Interviewer: The target is flagellar assembly factor FliW from an unclassified Acidobacteriota bacterium, and the design is a 72-residue minibinder.

Target: MIQSSAIDGVVTFPEGLPGFEAHRRFVLVASPDMAPFTVMQGVTDEAPSFVAVDPRVVDQGYPTTLDRIDLARLAAHEREPLLWLAIVAAHEDGRATANLRAPVVINPGTMRGIQIIAVDSPYRVDHPLPVD

Starting design: MSKKKKALKQAKKYLKSEKSKGKKLSKIILPALIILIAAVPEEKFDDFEIPDKFKNKKELKKYFKKLKKYFF

Folding the sequences together gives this model.
Amino acid sequence: MIQSSAIDGVVTFPEGLPGFEAHRRFVLVASPDMAPFTVMQGVTDEAPSFVAVDPRVVDQGYPTTLDRIDLARLAAHEREPLLWLAIVAAHEDGRATANLRAPVVINPGTMRGIQIIAVDSPYRVDHPLPVD
Amino acid sequence: MSKKKKALKQAKKYLKSEKSKGKKLSKIILPALIILIAAVPEEKFDDFEIPDKFKNKKELKKYFKKLKKYFF
Repeated sequence: MIQSSAIDGVVTFPEGLPGFEAHRRFVLVASPDMAPFTVMQGVTDEAPSFVAVDPRVVDQGYPTTLDRIDLARLAAHEREPLLWLAIVAAHEDGRATANLRAPVVINPGTMRGIQIIAVDSPYRVDHPLPVD
Repeated sequence: MSKKKKALKQAKKYLKSEKSKGKKLSKIILPALIILIAAVPEEKFDDFEIPDKFKNKKELKKYFKKLKKYFF
């Protein structure tokens, strides 16, 4: 189910996030008042904070399907609703981007998350914001 | 100092005050607000005022509504 609702809880990334492998647990905060933004805050001291959006808000044709290996990484049954997030980055040159090439996917039924890095994806790590 | 730099400075100052009080939601929401303010182009940053203090969590969330217009 991709229906927007308040989600508040701790998500575990058993493999960590690339570049932040020591930070495996994040508080996830989303509410209608914050739409379309979701916040991921690492639970430990000095942990990173991320802001993310559903990649389909950025590109409505964005595919949201997973193979069996990725479903297993999430402990997800087939057709179980999943949360898809593209991390927003602010750059020192004043640009803002969304990472459509490496989405974060979270199973709200198991509170597990992964970041998918697709080598042959046609999508950019730095998709420009604002959306046209 | 640009309007954007002033807003970032005010938000960071507020975050230091809220962390000393141990407020959970402010500790999570305010860093996200700082990220989003930093992501707004300077030429588009207008009419965005950061108060010296927020009255409640609902007031803090209003800034996400204001910020989404710069991206969507």

How does it sit?

Designer: The structures here are models, so every effect on binding is a prediction. The binder's helix 2 lies across target strands bearing Val39 and Val51. Helix 4 and the tail cover the target's Met34, Pro36 and Phe37 and reach its Val131.

Interviewer: Up, down or flat: binding after the binder's proline 41 to isoleucine?

Designer: Sharply down, by prediction. Pro41 grazes target Gly94, and the mutant has no reliable docked position. Proline's rigidity may shape this loop, so it stays.

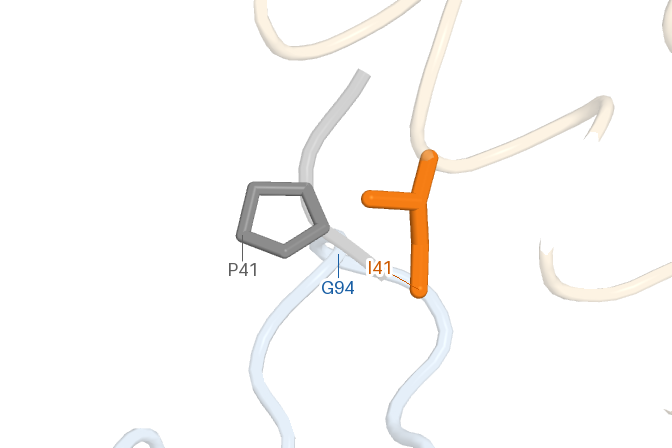
Proline 41 to isoleucine, overlaid on the earlier pose near target Gly94, with the old side chain gray, the new orange and target residues blue. Each close-up shows one of several predicted models, with close polar atoms joined by dashes; a bond that most other predictions lack is treated as absent in the text.

Interviewer: How do isoleucine 29 to leucine and isoleucine 35 to leucine affect recognition?

Designer: Predicted recognition improves, making this the running best. Leu29 keeps target Met34 and adds Val29, while Leu35 trades target Ser49 and Val51 for Ala90. Leucine stays hydrophobic and suits a helix better, though either change could be responsible.

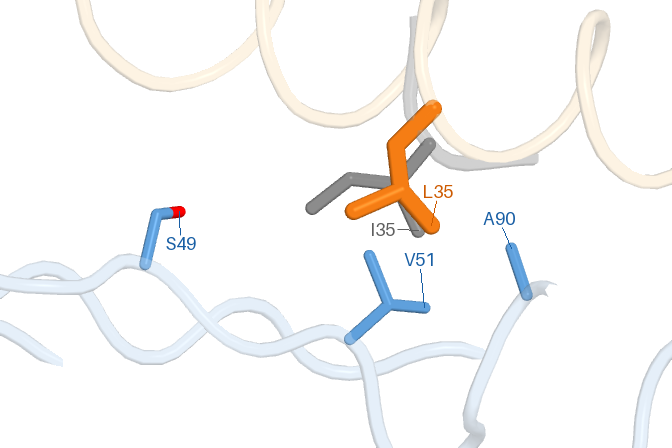
Isoleucine 35 to leucine, with target Ser49, Val51 and Ala90.

Interviewer: Could isoleucine 28 to alanine, alanine 32 to isoleucine and tyrosine 63 to phenylalanine weaken the interaction?

Designer: Unlikely; they should strengthen it, and all three carry forward. The pose shifts. Ala28 leaves target Gln41 for Val29, Met34 and Val39, and position 32 expands from target Val39 alone to Met34, Phe37 and Val51 too. Position 63 has no lasting contact either way. Moving bulk one turn along the helix plausibly fits this hydrophobic patch better.

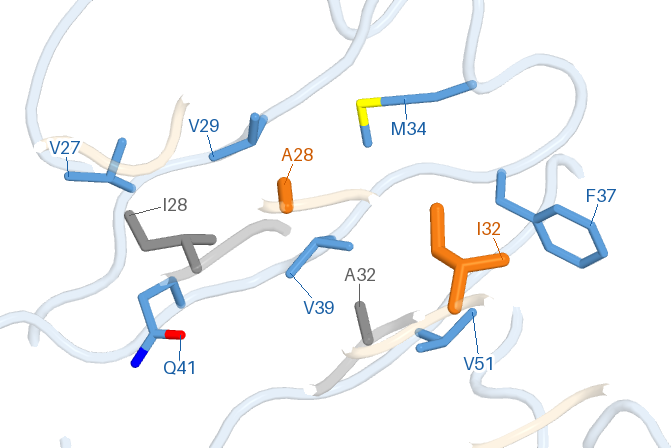
Isoleucine 28 to alanine and alanine 32 to isoleucine, with target Val29, Met34, Phe37, Val39 and Val51.

Interviewer: Suppose someone swaps leucine 25 to glutamine, alanine 38 to leucine and phenylalanine 71 to tyrosine. An upgrade?

Designer: No, a predicted downgrade. Gln25 and Leu38 only brush the target, while Tyr71 sits more firmly against its Ala96, Leu129 and Val131. The contacts don't explain the decline.

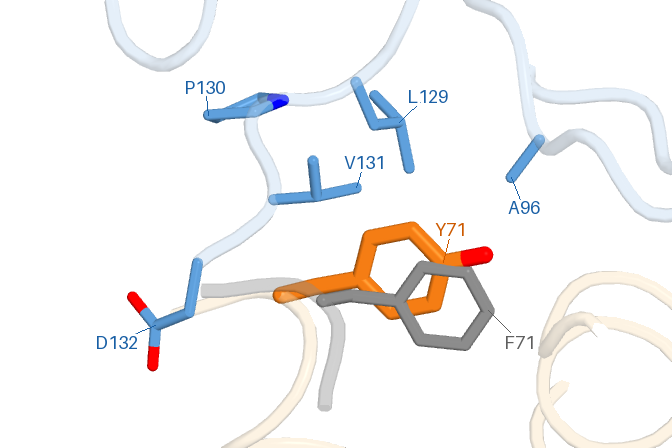
Phenylalanine 71 to tyrosine, with target Ala96, Leu129 and Val131.

Interviewer: Is binding lost with valine 40 to alanine, lysine 61 to arginine, tyrosine 70 to lysine and phenylalanine 71 to tryptophan?

Designer: Yes, predicted binding declines steeply, with no convincing placement. In the running best, Lys61 forms a salt bridge with target Asp33, and Tyr70 rests on target Val131 with a backbone hydrogen bond to Asp132. Val40 and Phe71 touch lightly. No single change can be blamed.

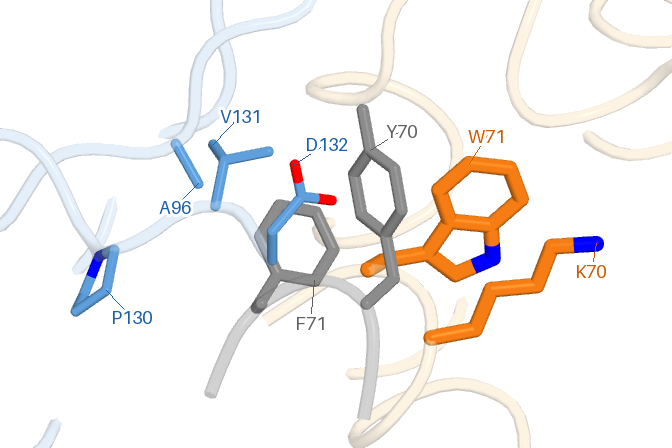
Phenylalanine 71 to tryptophan and tyrosine 70 to lysine, overlaid on the earlier pose near target Ala96, Val131 and Asp132.

Interviewer: Estimate whether leucine 8 to phenylalanine improves, impairs or maintains binding.

Designer: It likely impairs it badly. Neither residue holds a target contact, though the binder's Phe64 loses target Asp33. The larger ring in helix 1 may disturb the binder's own packing.

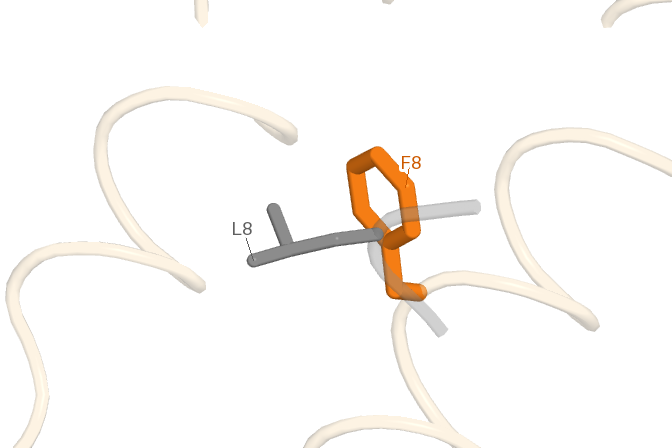
Leucine 8 to phenylalanine, with no target residue close enough to draw.

Interviewer: Alanine 28 to proline with phenylalanine 72 to tyrosine: up, down or flat?

Designer: Far down in the prediction, with no dependable pose. Proline could distort helix 2 where Ala28 meets the target. Tyrosine also adds a hydroxyl where Phe72 nestles among the target's nonpolar Pro36, Phe37, Val57 and Pro130.

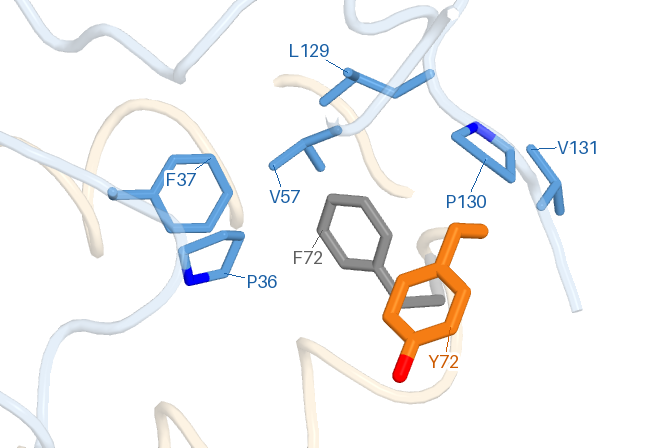
Phenylalanine 72 to tyrosine, overlaid on the earlier pose near target Pro36, Phe37, Val57 and Pro130.

Interviewer: Help me understand what alanine 28 to phenylalanine and tyrosine 70 to lysine do to recognition.

Designer: Predicted recognition suffers greatly, and docking becomes uncertain. A ring may crowd the target's Val29, Met34 and Val39, and lysine removes the aromatic cover over its Val131. Both mutants with Lys70 fare badly, but neither isolates it.

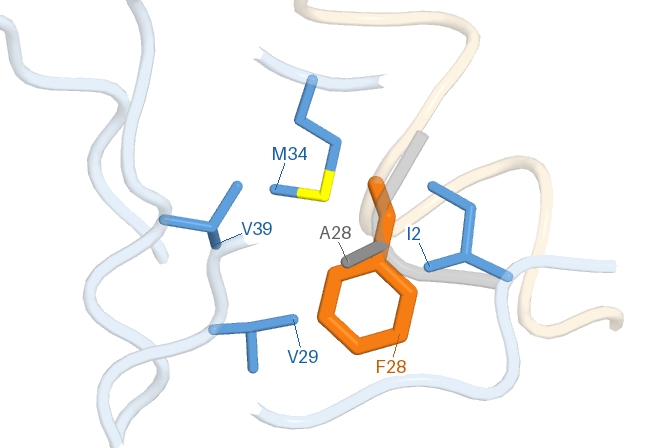
Alanine 28 to phenylalanine, with target Val29, Met34 and Val39.

Interviewer: Could lysine 19 to threonine, leucine 29 to alanine and lysine 68 to threonine weaken the interaction?

Designer: Yes, they likely weaken it. Thr68 leans on target Pro36 but lacks lysine's hydrogen bond to the backbone of target Ala35. Ala29 skims target Met34 and no longer Asp33, and position 19 stays off the interface. Shorter side chains may cost useful reach.

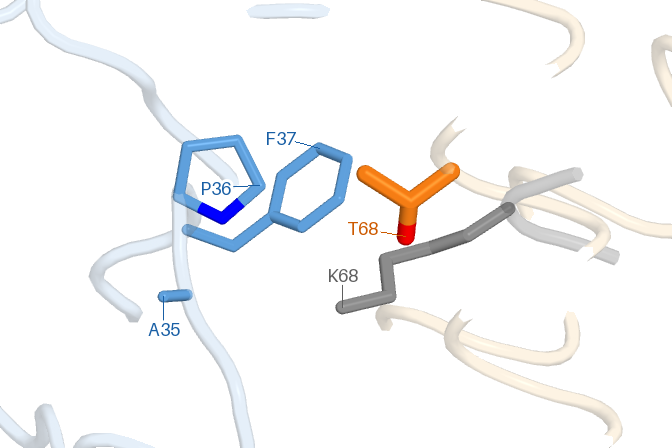
Lysine 68 to threonine, with target Ala35, Pro36 and Phe37.

Interviewer: Would swapping valine 40 to proline be an upgrade?

Designer: No, a large predicted downgrade, without a credible pose. Val40 only grazes target Gly94, so I suspect the backbone: proline beside the binder's Pro41 may overconstrain the loop.

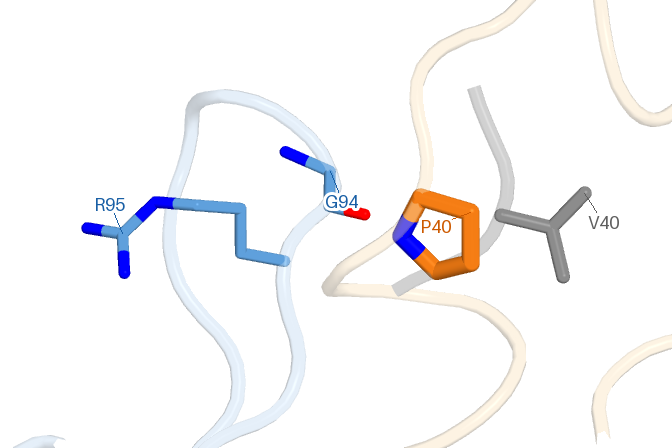
Valine 40 to proline, overlaid on the earlier pose near target Gly94 and Arg95.

Interviewer: Is binding lost with proline 31 to leucine?

Designer: No, the models show a gain, and this becomes the running best. Pro31 brushes only target Val51; leucine also reaches Val39, Gln41 and Ser49, all lightly. Restoring a backbone hydrogen-bond donor inside helix 2 may matter as much as those contacts.

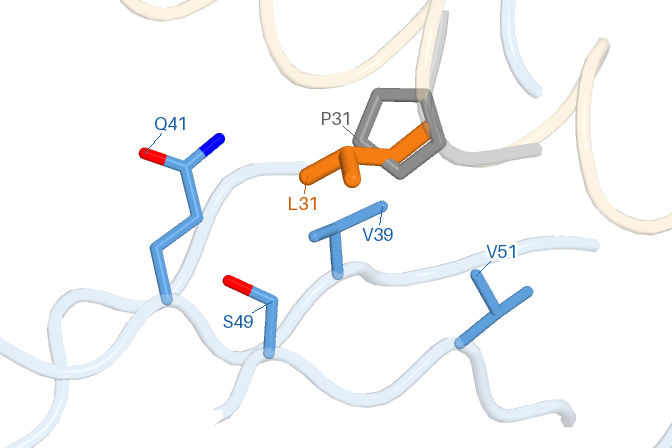
Proline 31 to leucine, with target Val39, Gln41, Ser49 and Val51.

Interviewer: Your estimate for leucine 25 to aspartate with aspartate 52 to lysine?

Designer: Binding likely improves, so both are kept. Leu25 rests on target Val29, whereas Asp25 just skims it and Met34. Position 52 stays clear of the target. The binder's Leu29 and Leu35 regain packing with target Met34 and Ala89 respectively, suggesting an indirect benefit.

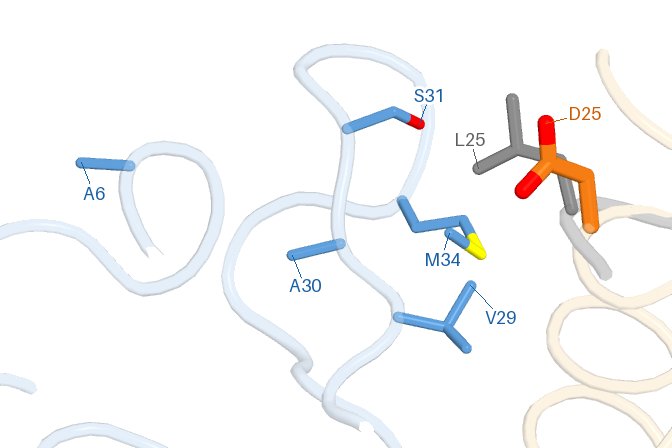
Leucine 25 to aspartate, with target Val29 and Met34.

Interviewer: Up, down or flat after lysine 24 to arginine, serine 26 to isoleucine, aspartate 46 to glutamate and phenylalanine 64 to leucine?

Designer: Up, as modelled, giving a new running best. Arg24 keeps lysine's backbone hydrogen bond to target Gln41, adds a second bond, and lies against Gln41 and Val27. Leu64 loses target Phe37 and loosens on Asp33 and Met34; positions 26 and 46 make no steady contact. Arginine's broad, hydrogen-bonding tip is a plausible contributor, though it isn't isolated.

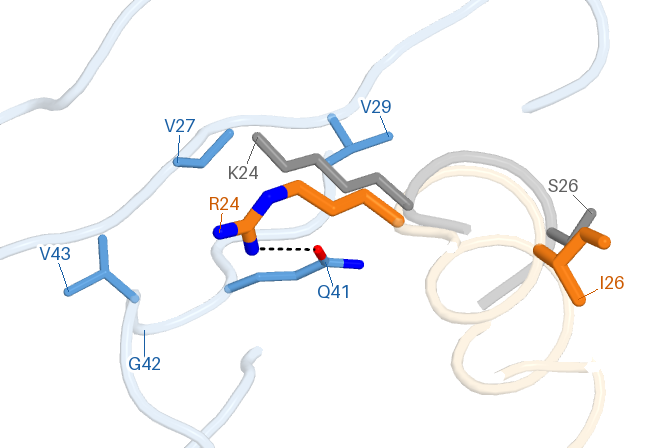
Lysine 24 to arginine and serine 26 to isoleucine, with target Val27 and Gln41.

Interviewer: What happens to recognition with leucine 64 to alanine, phenylalanine 71 to alanine and phenylalanine 72 to leucine?

Designer: It is predicted to suffer severely. Ala64 loses contact, and Ala71 touches only lightly. Leu72 keeps target Pro36 and Phe37 but drops Val57 and Pro130, and the binder's Tyr70 comes off target Val131. This end probably needs more hydrophobic bulk.

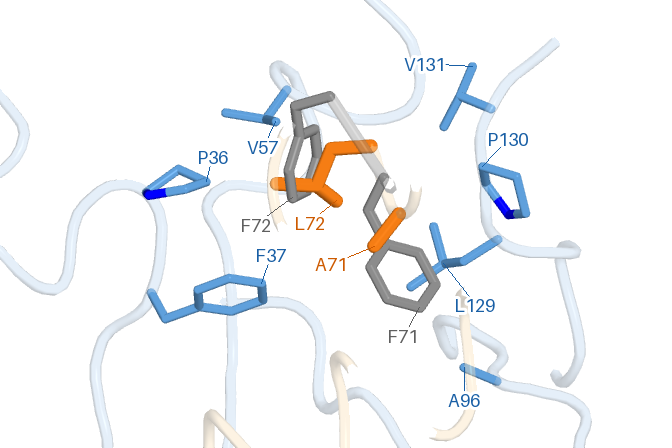
Phenylalanine 72 to leucine and phenylalanine 71 to alanine, with target Pro36, Phe37, Val57 and Pro130.

Interviewer: Could lysine 27 to histidine and alanine 28 to tyrosine weaken the interaction?

Designer: Yes, that's the prediction. His27 still brushes target Gln41 but not Ser49. Tyr28 keeps alanine's partners and adds target Gln41, while the binder's Arg24 loses both hydrogen bonds to that residue. The ring may displace a more useful interaction.

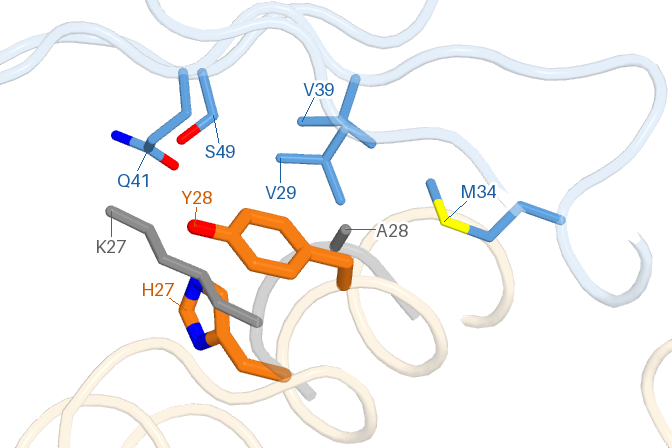
Alanine 28 to tyrosine and lysine 27 to histidine, with target Val29, Met34, Val39 and Gln41.

Interviewer: Suppose arginine 24 to lysine, alanine 28 to leucine and isoleucine 32 to alanine go in. An upgrade?

Designer: No, a major predicted downgrade, with no trustworthy pose. It gives up arginine's tip and roughly restores the starting arrangement, large at 28 and small at 32, which may fit the target's hydrophobic patch less well.

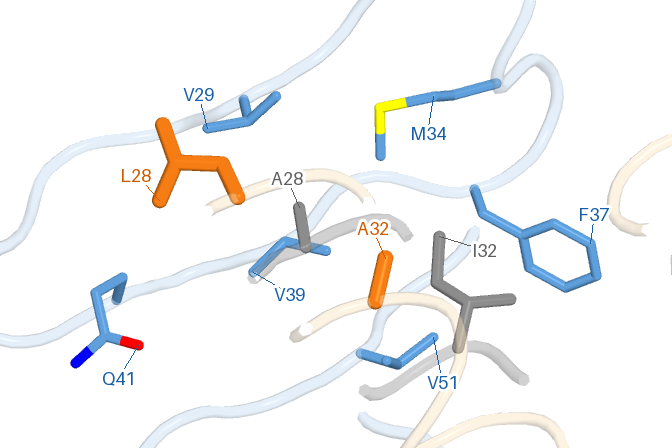
Alanine 28 to leucine and isoleucine 32 to alanine, with target Met34, Phe37, Val39 and Val51.

Interviewer: Is binding lost with aspartate 25 to leucine and isoleucine 32 to alanine?

Designer: Yes, computed binding falls sharply. Leu25 only skims the target. Ala32 loses target Val39 and Val51 and hardly reaches Met34 and Phe37. Earlier running bests tolerate Leu25, so I suspect the gap left at 32.

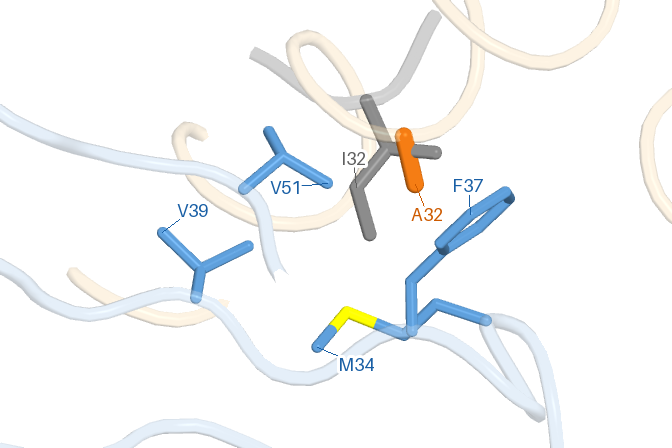
Isoleucine 32 to alanine, with target Met34, Phe37, Val39 and Val51.

Interviewer: Which design comes out best overall?

Designer: The mutant that introduces Arg24, Ile26, Glu46 and Leu64 on top of the earlier kept changes. It is predicted to bind far better than the start, with a confidently modelled interface.

Final design: MSKKKKALKQAKKYLKSEKSKGKRDIKALLLILILLIAAVPEEKFEDFEIPKKFKNKKELKKFLKKLKKYFF

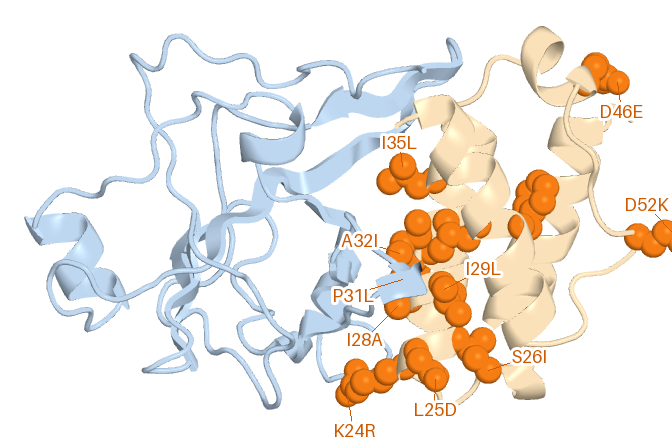
The final complex, with the target pale blue, the binder pale orange and side chains that differ from the start as orange spheres.

Interviewer: What does this target want from a binder?

Designer: The predictions favor a hydrophobic helix face over the target's Met34, Phe37, Val39 and Val51: small Ala28, bulky Ile32, and leucines at 29, 31, 35 and 36. Around it, they favor the binder's Arg24 bonding to target Gln41, with Lys61 and Lys68 engaging target Asp33 and the Ala35 backbone. The binder's aromatic Tyr70 and Phe72 cover target Val131 and the Pro36 and Phe37 patch.

They argue against enlarging binder position 28, shrinking 32 or stripping the tail's rings, although that evidence comes from combined changes. Single changes warn against phenylalanine at 8, proline at 40 and isoleucine at 41, where there is little or no target contact.